# Fitting a nanobody to a greasy patch with a charged rim

This site poses two chemical problems at once. Its strands and helices present aliphatic side chains that a binder can shield from water, but around them lie lysines, arginines and glutamates, which are costly to bury without a partner. The target is a pyridoxamine 5'-phosphate oxidase N-terminal domain-containing protein from Nitrososphaerota, and the binder is a nanobody (VHH).

Target sequence: MVQIKEDIIRLIIKQEHVVLVGSVSADGIPNISPRYVLGILENEKLLFADAFENKTFHNINAWPKVTAAVFDRDTQGGYQLKGDAEGQSDPKLISQAETRLKEFGIYEKPKKVWTLVVKEIFSLEPSAKSRYPFSPYYR

Starting nanobody: QLQLVESGGGLVQAGGSLRLSCTASGSASMMGWFRQGPGKEREFVAVIDLIMDNDYYVDSVKGRFTISRDNAKNTLYLQMNSLKSEDTAVYYCAAYVGARSRTDYWGKGTRVTVSS

Computed backbone of the complex, before any changes:
Amino acid sequence: MVQIKEDIIRLIIKQEHVVLVGSVSADGIPNISPRYVLGILENEKLLFADAFENKTFHNINAWPKVTAAVFDRDTQGGYQLKGDAEGQSDPKLISQAETRLKEFGIYEKPKKVWTLVVKEIFSLEPSAKSRYPFSPYYR
Amino acid sequence: QLQLVESGGGLVQAGGSLRLSCTASGSASMMGWFRQGPGKEREFVAVIDLIMDNDYYVDSVKGRFTISRDNAKNTLYLQMNSLKSEDTAVYYCAAYVGARSRTDYWGKGTRVTVSS
Repeated sequence: MVQIKEDIIRLIIKQEHVVLVGSVSADGIPNISPRYVLGILENEKLLFADAFENKTFHNINAWPKVTAAVFDRDTQGGYQLKGDAEGQSDPKLISQAETRLKEFGIYEKPKKVWTLVVKEIFSLEPSAKSRYPFSPYYR
Repeated sequence: QLQLVESGGGLVQAGGSLRLSCTASGSASMMGWFRQGPGKEREFVAVIDLIMDNDYYVDSVKGRFTISRDNAKNTLYLQMNSLKSEDTAVYYCAAYVGARSRTDYWGKGTRVTVSS
């Protein structure tokens, strides 16, 4: 199991819990949209919710491969976390997700609560020598 | 404005234990401990997500330190066991309030000295 280390957790918090979520339609068309990370579970999973049947909702139902990216413009570094989307039906977890959404000012009940089960983590940091914005050192 | 007051620091022999406390004046969604050793940068120690009921630690303290919360007293704890000289630092309580806030809240710190 791939572990989400403390530096990644702190970066997500620094970015106000916002990551960019990448998904793919059944016919191979990529989509990117921002999401709040509602929690980090077992140091292995990112918790998300969707209030509407949006592109991400439909894509992960058809093909559960997802990526989440977080980038810090101050340090010019970041991470990409890749894995599988898993729907969640545990009432306690759904309640926890709703509580976190309200903390973010989102009061609509989610249509889907799901996790990114992380399988791979890639660093997006430029080399220490380079420090240029938009460095090609990510994967 | 959230206020955090740490206590429980002191001098302890290597292999010993201490329990740090942090009393918060209000609610936070996440709380944690950081430390700053002599001549070092402030580093993460442990954090608890008070909504998800989970915690995580820097690798160097796993198995030795335990973070916890007493909701009735609005108090965060750090139980530190099997202390080592490298654990010598000023320990700071920190709190995070909501995603829309960019303000981290910090206590003034409590000093822990681990003697050989």

All structures and outcomes here come from computation, not measurement. Numbering runs sequentially along each chain rather than by an antibody scheme. Each mutant is made from and compared with the current lead, initially the starting nanobody.

## 1. p.Met52Leu

The change p.Met52Leu is predicted to impair binding. Binder Met52 rests against target Gly39, Leu47 and Gln96, whereas the leucine mutant cannot be placed reliably. Leucine is also hydrophobic, so its shorter, branched shape may be the difficulty.

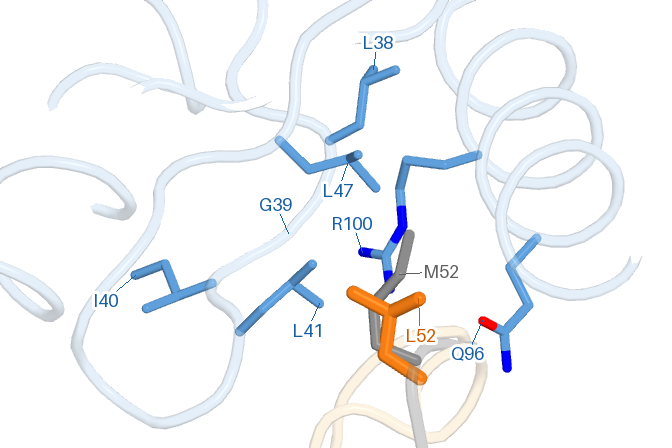
The p.Met52Leu site near target Gly39, Leu47 and Gln96, with the old side chain gray, the new one orange and target residues blue. Each close-up shows one of several predicted models, with close polar atoms joined by dashes; the description keeps to bonds found in a majority of the models.

## 2. p.Arg102Tyr

With p.Arg102Tyr, predicted affinity is essentially unchanged, and the current lead stays. Binder Arg102 forms a salt bridge with target Glu16, while tyrosine only grazes Glu16 and Ile13. This particular bridge therefore seems to contribute little.

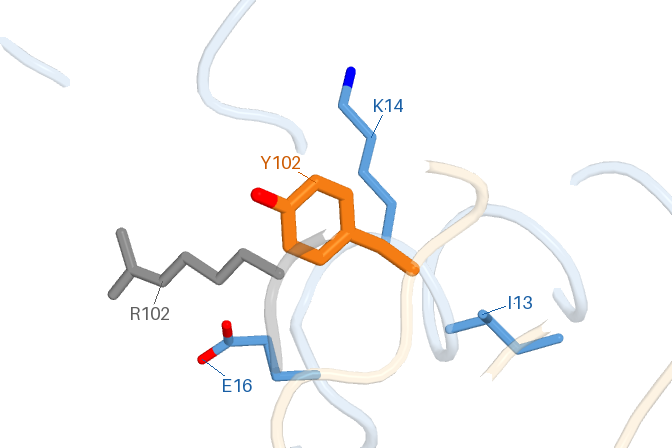
The p.Arg102Tyr site beside target Ile13, Lys14 and Glu16, with the old binder laid onto the new pose.

## 3. p.Ile51Pro

Predicted affinity decreases sharply with p.Ile51Pro. Binder Ile51 lies along target Gln96, Thr99 and Arg100, and its backbone hydrogen-bonds to Gln96. The mutant has no dependable pose, perhaps because proline constrains the backbone and covers less of this helix.

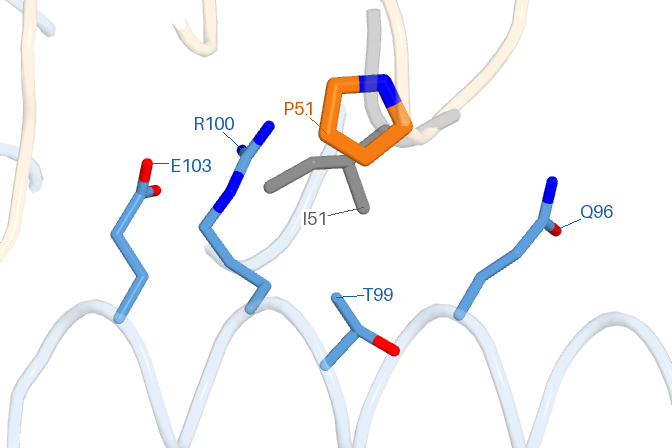
The p.Ile51Pro mutant laid onto the lead's pose, near target Gln96, Thr99 and Arg100.

## 4. p.Met52Gln/p.Asp53Thr/p.Arg102Asn

The combination p.Met52Gln/p.Asp53Thr/p.Arg102Asn greatly underperforms in silico. In the current lead, binder Met52 covers target Gly39 and Leu47, Asp53 brushes target Lys92 and Gln96, and Arg102 pairs with target Glu16. The mutant's placement is uncertain. Polar glutamine may suit the greasy patch poorly, but no single change can be blamed.

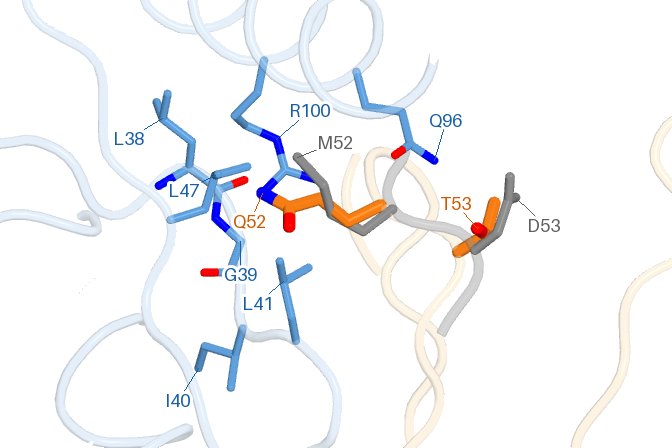
The changes p.Met52Gln/p.Asp53Thr laid onto the lead's pose, near target Gly39, Leu47 and Gln96.

## 5. p.Asp49Tyr

Introducing p.Asp49Tyr is predicted to diminish binding severely. Binder Asp49 makes a salt bridge with target Arg100. Tyrosine removes the charge and adds bulk, either of which could explain why no convincing complex emerges.

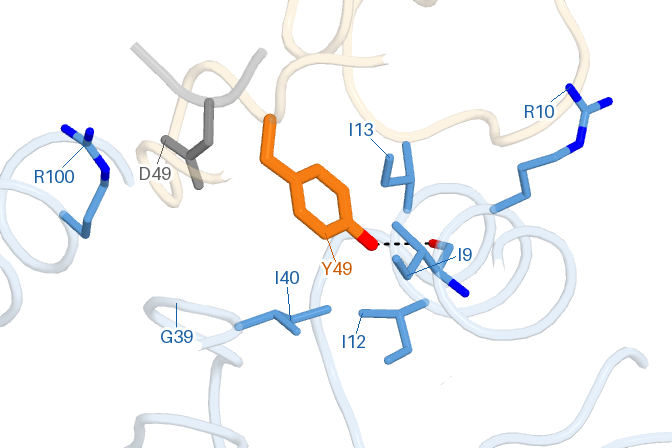
The p.Asp49Tyr site with target Ile9, Ile13, Ile40 and Arg100.

## 6. p.Ile51Asn

The p.Ile51Asn mutant underperforms by a wide margin in silico, and its pose is unresolved. Unlike proline, asparagine retains an ordinary backbone that could still bond to target Gln96. Together, the two mutants suggest that isoleucine's nonpolar contact with the target helix matters in itself.

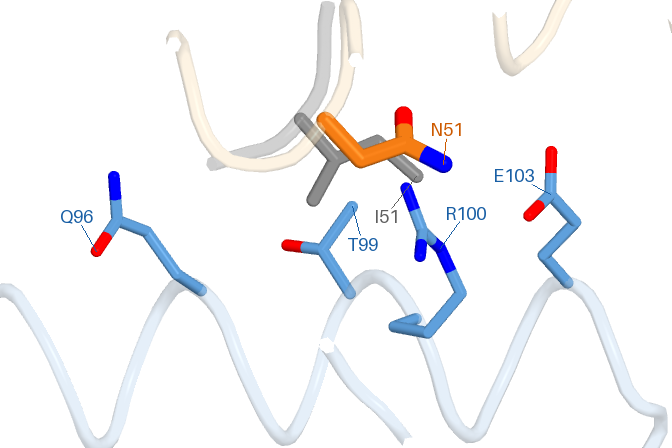
The p.Ile51Asn mutant superposed on the lead's pose, beside target Gln96, Thr99 and Arg100.

## 7. p.Ser29Asp

A large decrease in predicted affinity follows p.Ser29Asp. Binder Ser29 hydrogen-bonds to target Glu103. Aspartate would put a negative charge beside that carboxylate, making repulsion plausible, although there is no trustworthy pose to confirm it.

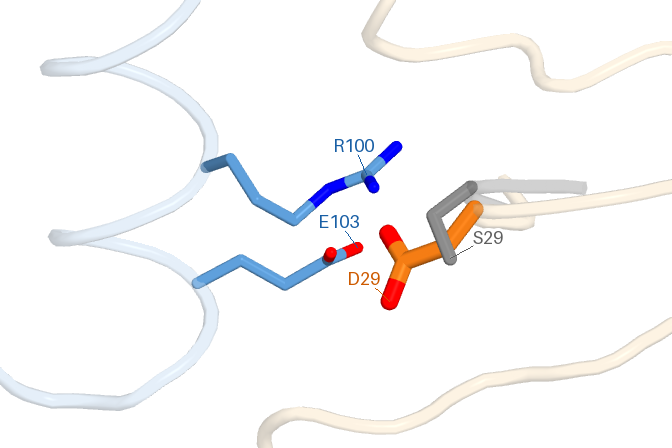
The p.Ser29Asp mutant laid onto the lead's pose, beside target Arg100 and Glu103.

## 8. p.Asp53Leu/p.Asn54Phe/p.Tyr96Phe

Together, p.Asp53Leu/p.Asn54Phe/p.Tyr96Phe are predicted to impair binding greatly. Binder Asp53 and Tyr96 make only glancing contacts, but Asn54 hydrogen-bonds to the backbone of target Ile40, which a phenylalanine side chain cannot do. That loss may contribute, though the changes are untested separately and the mutant finds no clear docking position.

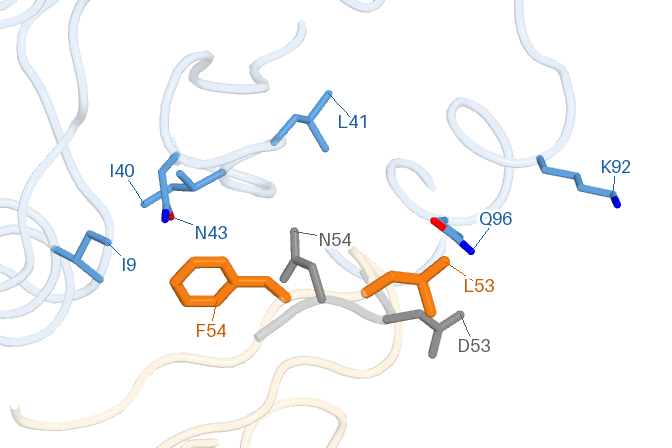
The changes p.Asp53Leu/p.Asn54Phe with target Ile40, Asn43, Lys92 and Gln96.

## 9. p.Asp49Gln

With p.Asp49Gln, predicted affinity decreases steeply. Glutamine is polar and smaller than tyrosine, yet it too leaves the complex poorly defined. Neither can form a salt bridge with target Arg100, which points to charge as the useful property of binder Asp49.

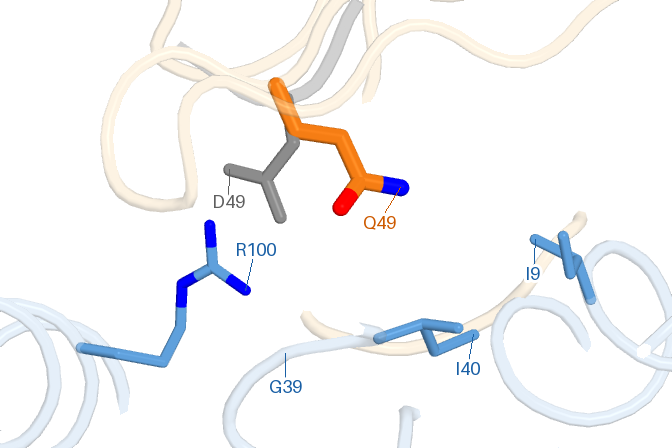
The p.Asp49Gln mutant superposed on the lead's pose, near target Ile40 and Arg100.

## 10. p.Ser29Gly/p.Asp49Lys/p.Tyr56Leu

The mutant p.Ser29Gly/p.Asp49Lys/p.Tyr56Leu heavily underperforms in silico. It removes the hydroxyl that bonds to target Glu103, reverses the charge facing target Arg100, and replaces the ring lying on target Ile9 and Asn43. No reliable pose results. The charge reversal is a reasonable suspect, but its share is unknown.

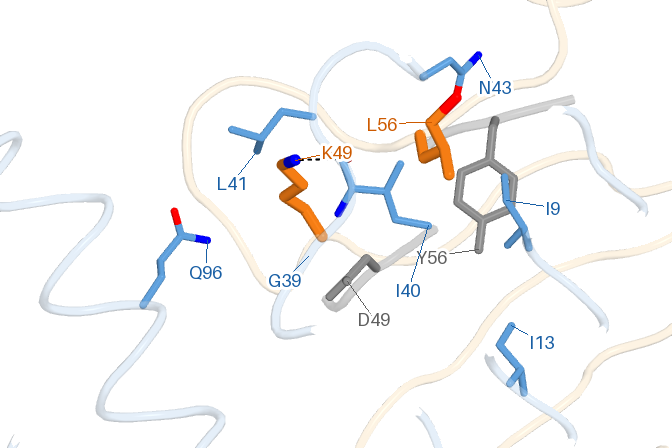
The changes p.Asp49Lys/p.Tyr56Leu with target Ile9, Ile13, Ile40 and Asn43.

## 11. p.Ser29Tyr

The change p.Ser29Tyr is predicted to diminish binding. Tyrosine keeps a hydroxyl but holds it much farther from the backbone. The mutant's geometry is uncertain, though a small hydrogen-bond donor seems the better fit for target Glu103.

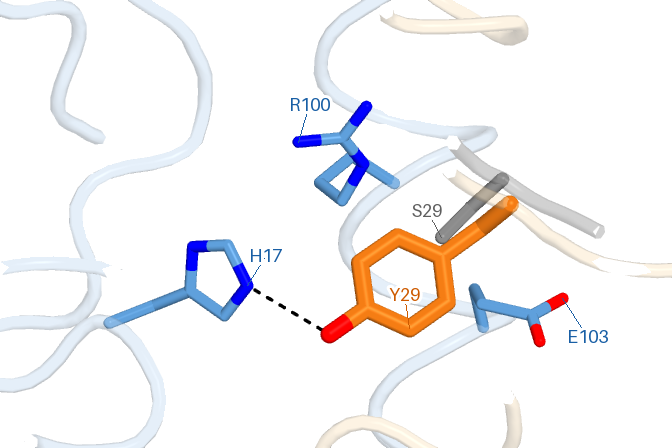
The p.Ser29Tyr site with target His17, Arg100 and Glu103.

## 12. p.Tyr56Met

Predicted affinity increases sharply with p.Tyr56Met, and this mutant becomes the current lead. Binder Tyr56 touches target Ile9 and Asn43; methionine keeps both and adds Lys5 and Glu6. Nearby, binder Met52 reaches target Leu41, and binder Asn54 trades its bond to the target's Ile40 backbone for bonds to Asn43 and the Glu42 backbone. A slim, flexible side chain probably lets this whole stretch settle more snugly.

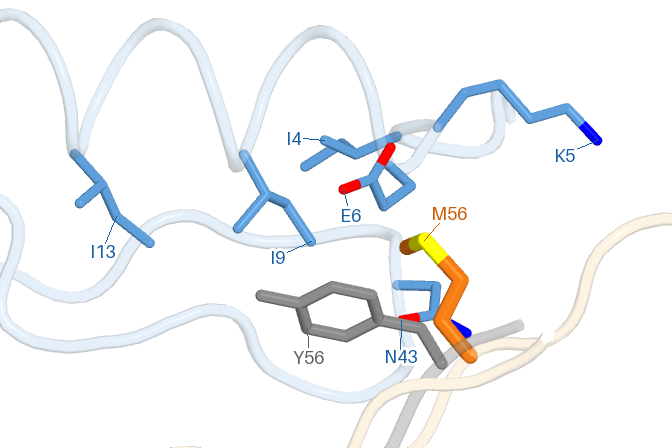
The p.Tyr56Met site with target Lys5, Glu6, Ile9 and Asn43.

## 13. p.Met52Phe

Adding p.Met52Phe leaves predicted affinity about level, so it is not carried forward here. The ring keeps methionine's contacts with target Leu38, Gly39, Leu41, Leu47 and Gln96, and extends to Leu93 and Arg100. The patch appears to accept an aromatic group, but broader contact need not bring a gain.

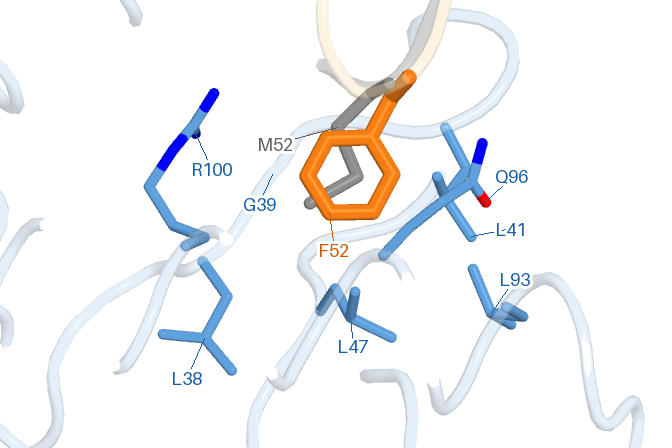
The p.Met52Phe site among target Leu38, Leu41, Leu47 and Leu93.

## 14. p.Gly98Asn

The change p.Gly98Asn is predicted to improve binding and joins Met56 in the current lead. Binder Gly98 scarcely reaches target Glu103, whereas asparagine sits against it. That contact may outweigh two losses elsewhere: binder Met30 leaves target Ile13, and binder Met52 leaves target Leu41.

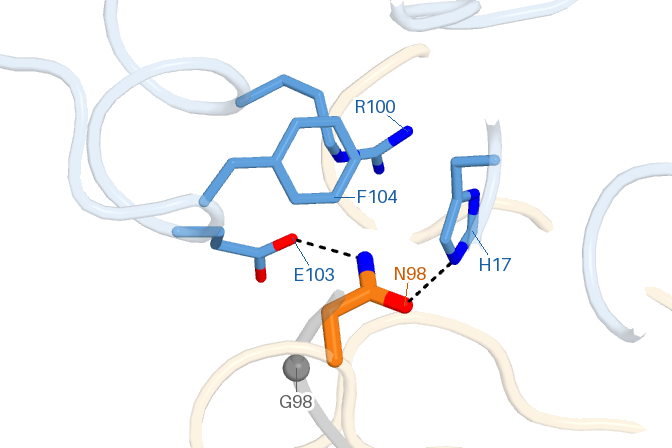
The p.Gly98Asn site with target His17, Glu103 and Phe104.

## 15. p.Met56Tyr

The reversion p.Met56Tyr strongly underperforms in silico, so Met56 stays. Tyrosine gains a hydrogen bond to the backbone of target Ile40 but gives up Lys5 and Glu6. Binder Asn54 also switches its bonding from the target backbone at Glu42 and Asn43 back to Ile40. This mirrors mutant 12 and supports the idea that position 56 governs how its neighbor sits.

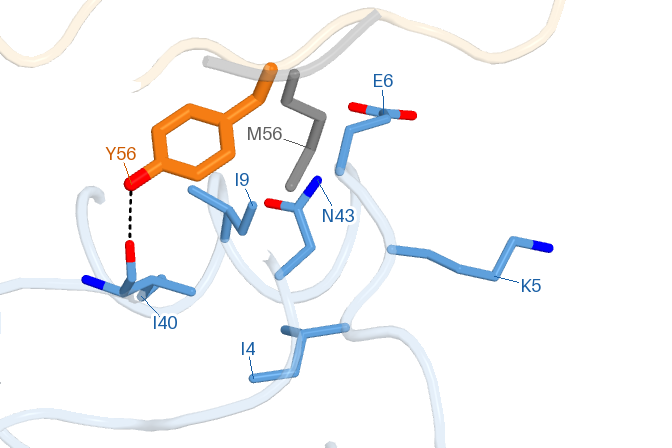
The p.Met56Tyr site with target Lys5, Glu6, Ile40 and Asn43.

## 16. p.Met52Phe/p.Tyr96Lys/p.Asn98Gly

Combining p.Met52Phe/p.Tyr96Lys/p.Asn98Gly is predicted to boost binding, and all three changes are kept. Binder Phe52 spreads across the target's leucine patch. Binder Lys96 still touches target Ile13 but loses tyrosine's hydrogen bond to target His17, and Gly98 gives up most contact with target Glu103. Elsewhere, binder Met30, Phe44 and Ala99 gain contacts with target Ile13, Arg10 and Arg100, respectively. Binder Ile51 parts from target Glu103, and binder Asp59 loses its salt bridge to target Lys5.

This sequence differs from mutant 13 only by Lys96, which indirectly suggests that lysine helps in this background. Its own contacts do not explain why.

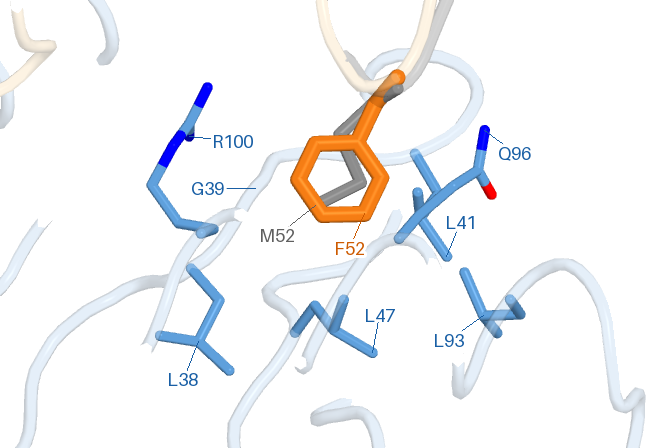
The p.Met52Phe change with target Leu38, Leu41, Leu47, Leu93 and Arg100.

## The resulting design and the target's preferences

Mutant 16 is the best overall. It differs from the start by p.Met52Phe/p.Tyr56Met/p.Tyr96Lys, far outperforms it in silico, and has a confidently modelled interface.

Final nanobody: QLQLVESGGGLVQAGGSLRLSCTASGSASMMGWFRQGPGKEREFVAVIDLIFDNDMYVDSVKGRFTISRDNAKNTLYLQMNSLKSEDTAVYYCAAKVGARSRTDYWGKGTRVTVSS

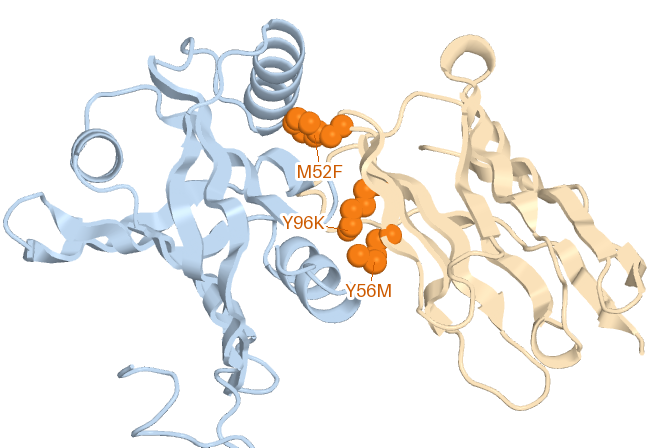
The whole final complex, with the target pale blue, the binder pale orange and side chains that differ from the start as orange spheres.

Along the target helix bearing Gln96, Arg100 and Glu103, the predictions favor an acid at binder position 49, a nonpolar isoleucine at 51 and a small hydrogen-bond donor at 29. They favor methionine or phenylalanine at 52 over the leucine patch. The clearest gain comes from flexible methionine at 56 against target Lys5, Glu6 and Ile9, with binder Asn54 bonding to the adjacent target loop.

Lysine at binder 96 appears useful alongside Phe52, while asparagine at 98 helps in the one background where it is introduced. Binder Arg100 and Arg102 both pair with target Glu16 in the final model, though Arg102 seems replaceable.

The predictions argue against neutralizing Asp49, placing proline or asparagine at 51, putting an acid or a bulky ring at 29, and using leucine at 52 or tyrosine at 56.